A lysine near the start of the target chain sat at the meeting point of the antibody, touched by heavy and light chains alike. It belonged to SinR, a helix-turn-helix transcriptional regulator from Clostridium, and the binder was an antibody Fv. All the structures and binding effects here came from computer prediction, and none from a laboratory test.

Target: MRVKEKRLKRKIKQNELARRVGVSREYIRLIEKGIARNPNNELMKKISDILECSIEELFFSQKEERNNDE

Starting design: VH: QVQLPESGPRLVKPSETLSLTCSVSGESITSGNAIWTWIRQHPGKGLEWIGNIFSSGLTLYSPSLKTRLTISIDTSKNQFYLRLNSATAADTAVYYCARDPTYYYRSSAGDYGFAVWGQGTTVTVSS VL: DIVMTQSPLSLPVTPGEPASISCRSSQSSLEPDDPGDADWYLQKPGQSPQLLIYLTSNRASGVPDRFSGSGSGTYFTLKISRVEAEDVGVYYCMQEQNDVYTFGQGTKVEIK

Computed backbone of the complex, before any changes:
Amino acid sequence: MRVKEKRLKRKIKQNELARRVGVSREYIRLIEKGIARNPNNELMKKISDILECSIEELFFSQKEERNNDE
Amino acid sequence: QVQLPESGPRLVKPSETLSLTCSVSGESITSGNAIWTWIRQHPGKGLEWIGNIFSSGLTLYSPSLKTRLTISIDTSKNQFYLRLNSATAADTAVYYCARDPTYYYRSSAGDYGFAVWGQGTTVTVSS
Amino acid sequence: DIVMTQSPLSLPVTPGEPASISCRSSQSSLEPDDPGDADWYLQKPGQSPQLLIYLTSNRASGVPDRFSGSGSGTYFTLKISRVEAEDVGVYYCMQEQNDVYTFGQGTKVEIK
Repeated sequence: MRVKEKRLKRKIKQNELARRVGVSREYIRLIEKGIARNPNNELMKKISDILECSIEELFFSQKEERNNDE
Repeated sequence: QVQLPESGPRLVKPSETLSLTCSVSGESITSGNAIWTWIRQHPGKGLEWIGNIFSSGLTLYSPSLKTRLTISIDTSKNQFYLRLNSATAADTAVYYCARDPTYYYRSSAGDYGFAVWGQGTTVTVSS
Repeated sequence: DIVMTQSPLSLPVTPGEPASISCRSSQSSLEPDDPGDADWYLQKPGQSPQLLIYLTSNRASGVPDRFSGSGSGTYFTLKISRVEAEDVGVYYCMQEQNDVYTFGQGTKVEIK
């Protein structure tokens, strides 16, 4: 859930992120829940730019969610 | 299996701080797989979301409680906490902790929503 | 703030009959292209709430198929095709909108 956490750290509401990216608020919610399958690269880049986080950190970082106690 | 027992004083005097602990077992609170949540239920009434906290310490608060509310986390104890300042009789309720699952991108869906709850603890705010 | 309004607030039922509960969100005009979703919970007497339905229409693990959910936009429905005695309790809808979680006021289902 890196998108939701990073969005909240920047104090951006779901509808504001949706408006800036050009999708519905519900689609942002589905992305944050991991239900929206394969947002295209342009969409991921827009979110990455707005949240100032890499695509890798936002969309592919399952390892951080699995308790990296190393 | 994840369990979320709540604990803390059952009687709180008006104007004092209501303080509760949720002890998480069966899952590491640092896993990043959940947002940890407080919900309450007033006598004879429905459920009210209070707020939640990520393992990073980032919080979300109900707008109606935000000015009095602090939720905190201690990852070394696998616990998260509720503090509600300036308690009034209106804060008398059963308090639950609950687990809000989070999903990483492209994960297989598990259950969404609040599937895991504590047993609840009653707090009375009275003189 | 969103208000979730349930109807009816009290629902006496006879076992074996169908039951239906509705839930409406006050934010009908937020954004025209912003369909919502809702979750449904049951609180049986003396118990903590339990999840029945998530994302409007998906049954949670272990929930019997006599429970179904539907809806879109601001209007959501929970149906029980044939009520059983174990289905008594208070039913709540819930919606998450713009990082706020809001429950309906509850519908008490009881055997008449």

Numbering runs sequentially along each chain, and binder residues are labelled heavy or light. At the start, that lysine, target K4, lay against heavy I35 and F54 and made a salt bridge with light E96. Light-chain aspartates paired with target R7, R25 and R29, while heavy CDR-H3 reached toward both ends of the target chain. Each variant was built on the best design so far, the incumbent, and compared with it.

## Variant 1: heavy CDR-H1

Heavy S28Y + G32R roughly matched the incumbent in predicted binding. Neither original residue had a lasting target contact. Heavy Y28 only grazed target E70, while heavy R32 formed a salt bridge with target E64 but also came near target R2. That attraction and repulsion may have cancelled. The starting design stayed.

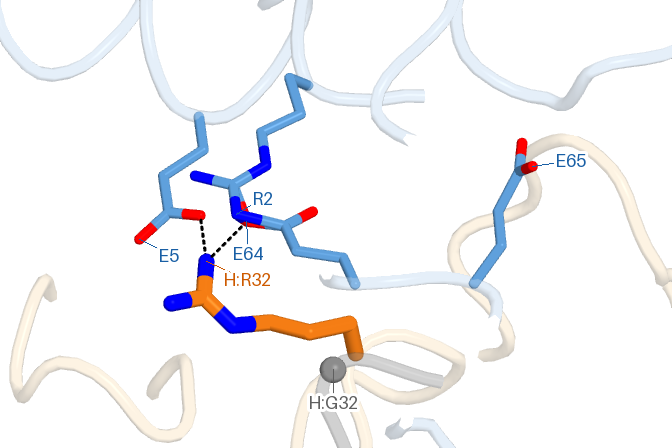
Heavy G32R with target R2, E5, E64 and E65, showing the old side chain in gray, the new in orange and the target's residues in blue. The close-ups each come from a single predicted structure, whose polar contacts are dashed; the description keeps to bonds found in a majority of the models.

## Variant 2: both CDR3 loops

Heavy S107R + light Q97I made a better binder, according to the prediction. Light Q97 had only brushed target Q14 and R25, whereas isoleucine rested against R25, whose long hydrocarbon stem can suit a nonpolar neighbor. Heavy R107 just reached target G34, where serine had touched nothing consistently, and heavy Y104 gained contact with target R2, S61 and E64. The credit could not be divided, and both mutations were carried forward.

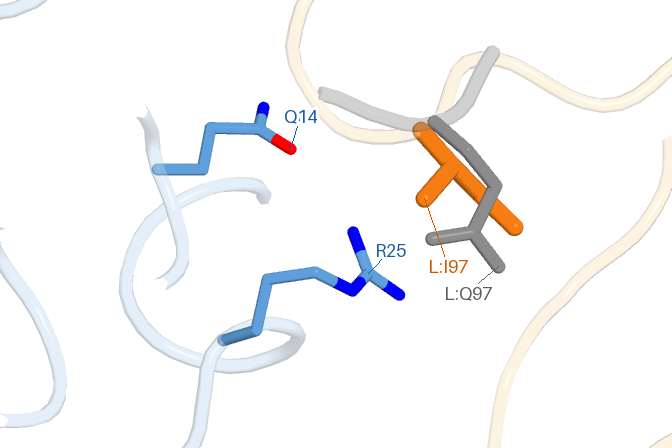
Light Q97I with target Q14 and R25.

## Variant 3: two light-chain aspartates

With light D34R + D99N, predicted binding fell sharply. Light D34 had made a salt bridge with target R25, and light D99 with target R7, although each also sat near a glutamate. The variant could not be placed reliably, so its contacts were unknown. Reversing one charge and erasing the other plausibly cost both bridges. The pair was dropped.

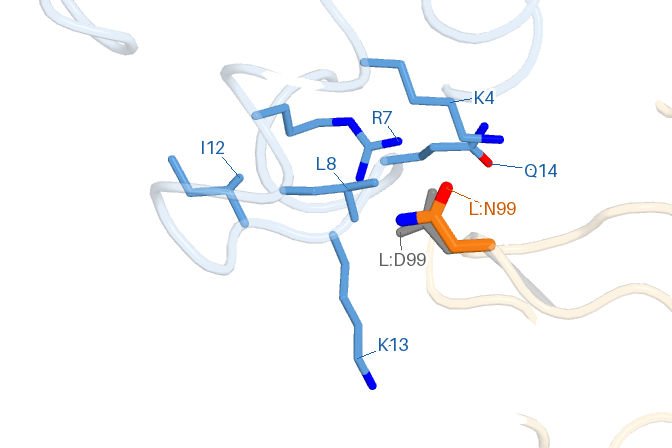
Light D99N, laid onto the earlier design's pose, with target K4, R7, L8, I12, K13 and Q14.

## Variant 4: two heavy-chain rings

Heavy F54H + Y105F severely hindered modelled binding. Heavy F54 had covered target K4, E5 and L8, and heavy Y105 had leaned on target F60 and E64. No dependable pose emerged. A smaller, more polar histidine may have been a poor cover for the leucine, but the loss of the tyrosine hydroxyl could also have mattered. Neither mutation was kept.

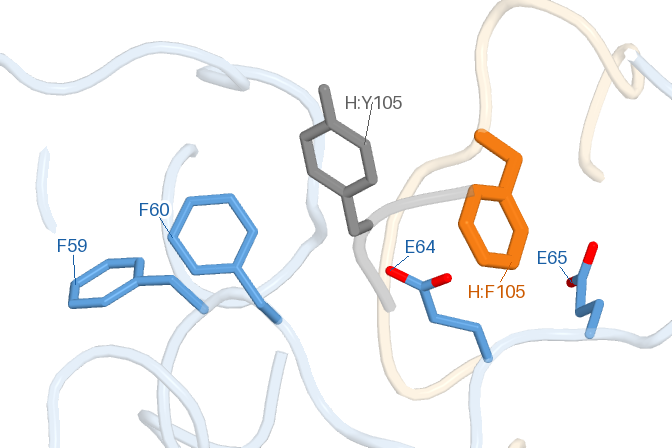
Heavy Y105F, laid onto the earlier design's pose, with target F59, F60, E64 and E65.

## Variant 5: heavy position 103

Heavy Y103D had a much tighter predicted grip than the incumbent. The tyrosine's backbone had hydrogen-bonded to that of target M1; the aspartate gave this up and lightly touched target E32, K33 and G34. Heavy Y105 picked up target S61, heavy Y104 lost target S61 and E64, and heavy R106 came near the like charge of target R37. The loop appeared to resettle, but these contacts did not explain so large a gain. This became the incumbent.

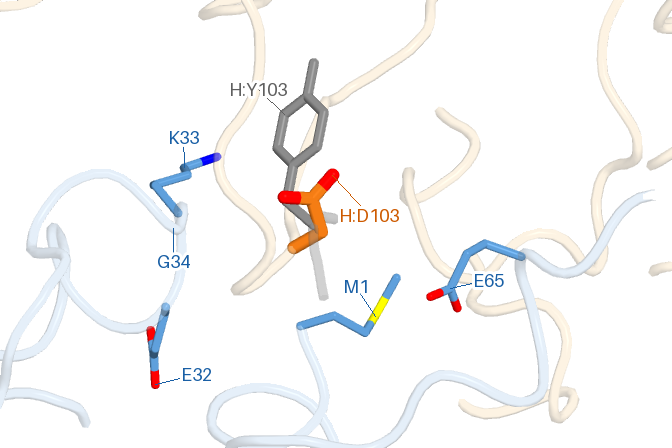
Heavy Y103D with target M1, E32, K33, G34 and E65.

## Variant 6: heavy positions 31 and 32

Heavy S31G + G32E underperformed the incumbent in predicted binding. Glycine lost the faint contact between heavy S31 and target E64, while heavy E32 gained a salt bridge with target R2. The new bridge was evidently not enough, perhaps because moving the flexible glycine disturbed the loop. Both were discarded.

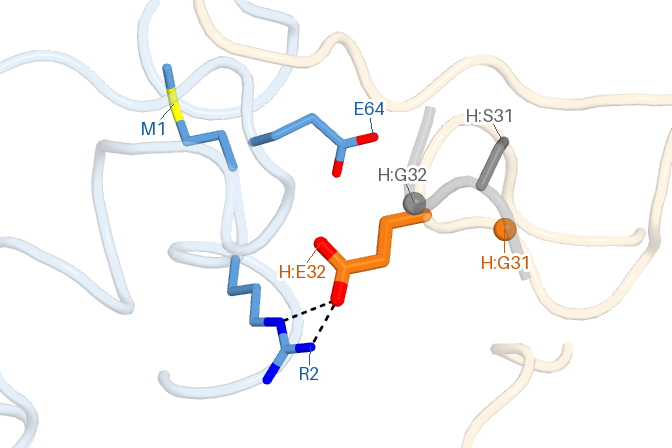
Heavy S31G + G32E with target M1, R2 and E64.

## Variant 7: heavy position 31

Heavy S31T came out as a far worse binder in the prediction. Threonine lost the serine's slight touch on target E64, and heavy Y105 let go of target S61. Those losses seemed too small to explain the result. With glycine also part of a losing variant, serine may have suited the loop's shape, and it stayed.

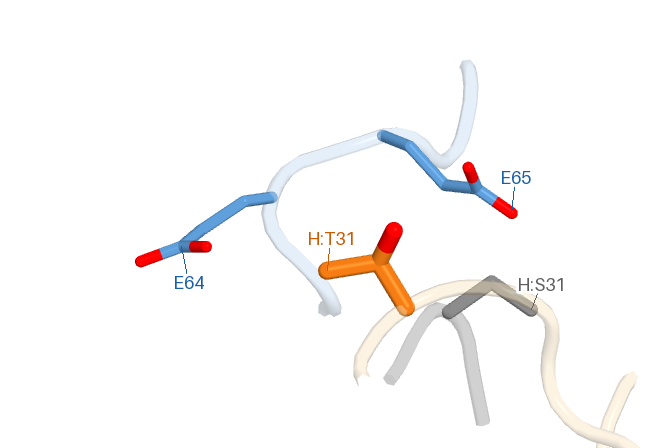
Heavy S31T with target E64 and E65.

## Variant 8: heavy 107 and light 99

Predicted binding dropped steeply with heavy R107L + light D99S. Heavy R107 had only skimmed target K33, G34, I35 and R37, whereas light D99 had paired with target R7 and touched L8. The variant had no trustworthy pose. This second failure without the light D99 charge cast suspicion on the loss of its salt bridge, though the mutation was not tested alone. The incumbent stood.

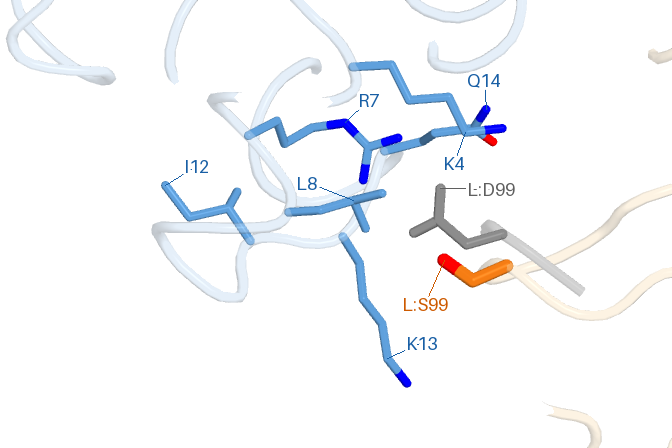
Light D99S, laid onto the earlier design's pose, with target K4, R7, L8, I12, K13 and Q14.

## Variant 9: heavy position 102

Heavy T102A greatly hindered computed binding. Threonine had lightly touched target M1, E32 and K33, and alanine kept only the last two. Heavy Y112 gained target K33, but light N98 lost a hydrogen bond to the backbone of target Q14, and light D37 lost its packing against target E26. Changes that distant suggested the threonine's branch or hydroxyl helped seat the whole Fv. It was retained.

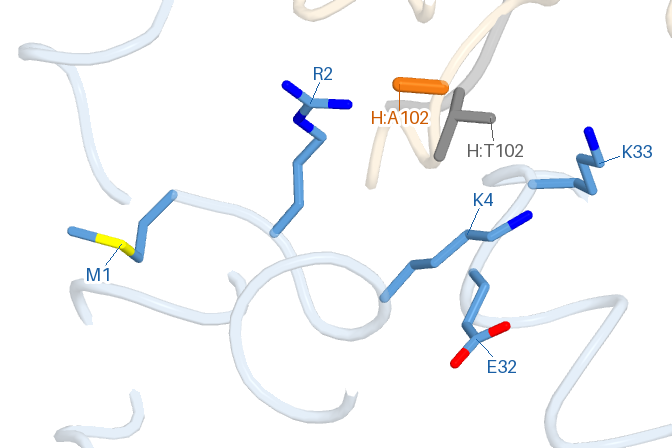
Heavy T102A with target M1, R2, K4, E32 and K33.

## Variant 10: light positions 37 and 100

Light D37S + V100I gripped the target more tightly in the model. Light D37 had made a salt bridge with target R29 while sitting against the like charge of target E26. Serine, whose hydroxyl can donate and accept, hydrogen-bonded to both, plausibly easing that repulsion. Light position 100 stayed out of contact, though an indirect contribution remained possible.

Elsewhere, heavy T102 gained a hydrogen bond to the backbone of target E32, and light D99 added a salt bridge with target K4. Light D99 lost touch with target L8, as did heavy L58 with target K9. Both mutations joined the incumbent.

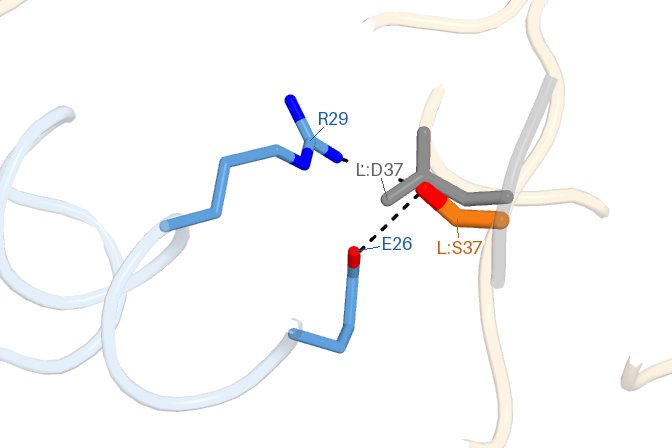
Light D37S with target E26 and R29.

## Variant 11: heavy positions 105 and 115

Heavy Y105L + A115S ran level with the incumbent in predicted binding. Leucine traded the tyrosine's contacts with target S61 and E65 for the stretch from target F59 to Q62, while heavy position 115 remained off the interface. Heavy Y112 gained contacts with target R29 and K33, but heavy T102 lost its hydrogen bond. A ring at heavy 105 appeared dispensable. The pair was not adopted.

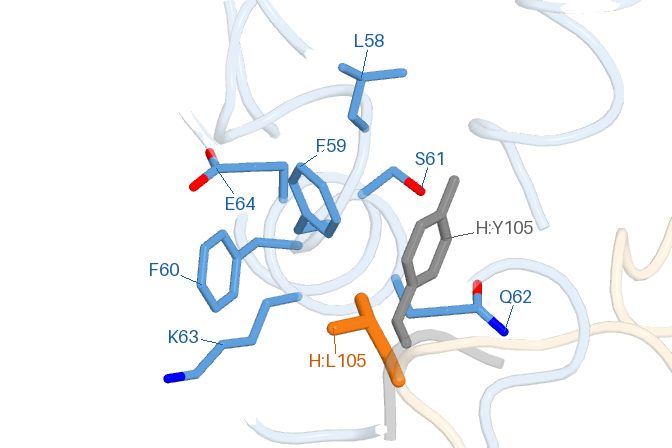
Heavy Y105L with target L58, F59, F60, S61, Q62, K63 and E64.

## Variant 12: heavy positions 106 and 108

Heavy R106P + S108D was expected to bind about as well as the incumbent. Proline grazed target R37 just as the arginine had. Heavy S108 had hydrogen-bonded to target R37 through its backbone, but aspartate made no lasting contact, despite its complementary charge. This part of the loop seemed tolerant, and the incumbent remained.

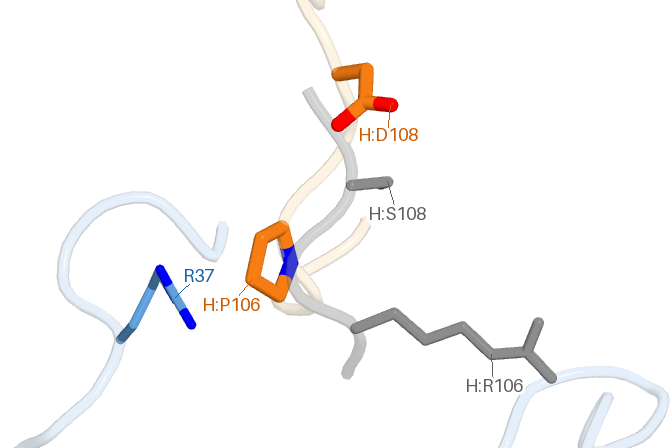
Heavy R106P + S108D with target R37, the old binder laid onto the new pose.

## Variant 13: light position 31

With light E31D, predicted binding stayed put. Neither acid held a target contact, although heavy Y105 gained one with target F60. Shortening a side chain away from the interface while keeping its charge would be expected to do little. The mutation was left out.

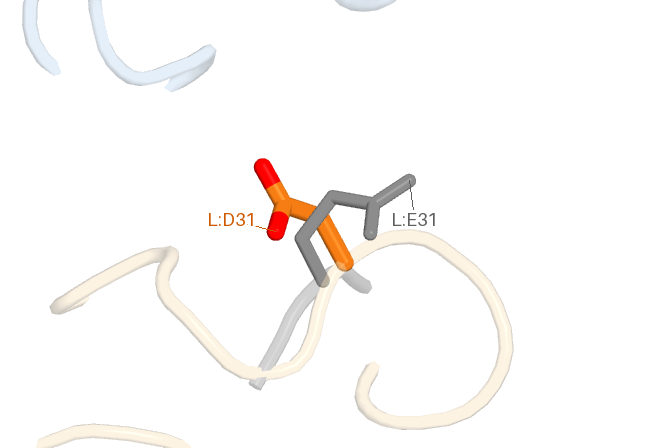
Light E31D, with no target residue close enough to be drawn.

## Variant 14: heavy positions 103 and 105

Heavy D103Y + Y105T was about neutral for modelled binding. The restored tyrosine regained its backbone hydrogen bond with target M1 and rested on target K33. Heavy T105 only brushed target M1, Q62 and E65, heavy T102 lost its hydrogen bond, and light D99 regained target L8. Given the earlier gain from heavy Y103D, the value of that aspartate apparently depended on the surrounding sequence. The incumbent was kept.

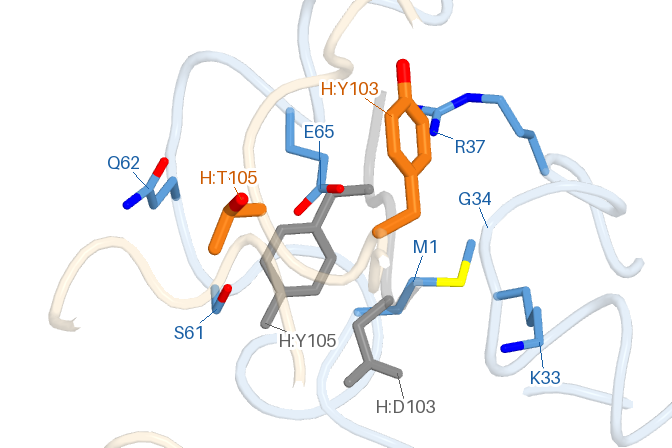
Heavy D103Y + Y105T with target M1, K33, G34, R37, S61, Q62 and E65.

## Variant 15: heavy positions 107 and 108

Heavy R107L + S108L left the predicted grip neither tighter nor looser. Heavy L107 grazed target R37 as the arginine had, while the hydrogen bonds from heavy positions 108 and 102 disappeared. Tolerance of heavy R107L here pointed further toward light D99S as the trouble in variant 8, although the backgrounds differed. Neither leucine was carried forward.

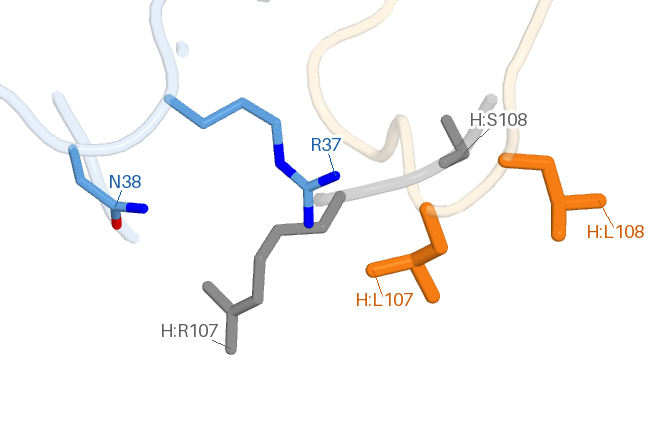
Heavy R107L + S108L with target R37 and N38.

## What the target wanted

The best design was variant 10, carrying heavy Y103D + S107R and light D37S + Q97I + V100I. It was predicted to bind far better than the start, with a confidently modelled interface.

Final design: VH: QVQLPESGPRLVKPSETLSLTCSVSGESITSGNAIWTWIRQHPGKGLEWIGNIFSSGLTLYSPSLKTRLTISIDTSKNQFYLRLNSATAADTAVYYCARDPTDYYRRSAGDYGFAVWGQGTTVTVSS VL: DIVMTQSPLSLPVTPGEPASISCRSSQSSLEPDDPGSADWYLQKPGQSPQLLIYLTSNRASGVPDRFSGSGSGTYFTLKISRVEAEDVGVYYCMQEINDIYTFGQGTKVEIK

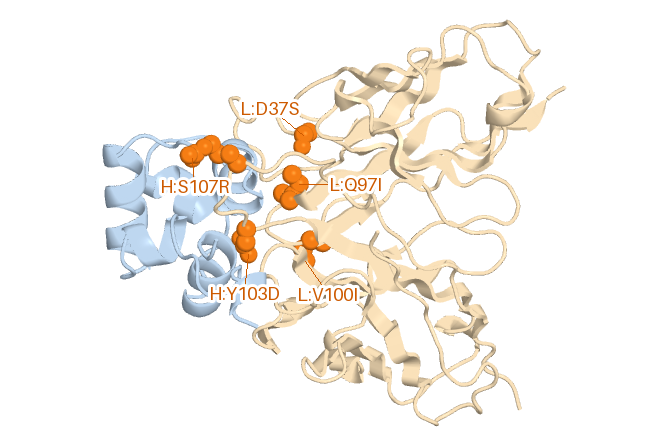
The whole final complex, with the target pale blue, the binder pale orange and the side chains that differ from the start as orange spheres.

The predictions favored acids facing the target's basic residues: light D99 at target K4 and R7, light D34 at target R25, light E96 at target K4, R29 and K33, and heavy D100 at target K33. Where target E26 and R29 sat together, a small neutral hydroxyl at light 37 appeared to suit both. Nonpolar side chains completed the interface, with heavy F54, L58 and L60 over target L8 and light I97 against target R25. Several of these roles rested on modelled contacts or paired mutations alone.

In the heavy loops, the predictions favored serine at 31, threonine at 102 and, depending on context, aspartate at 103, while positions 105 to 108 accepted several substitutions. They argued against removing the charge at light 99, and raised suspicion about an arginine at light 34 or a histidine at heavy 54. They also gave no support to chasing extra salt bridges from heavy 32, where two variants gained one without any improvement in predicted binding.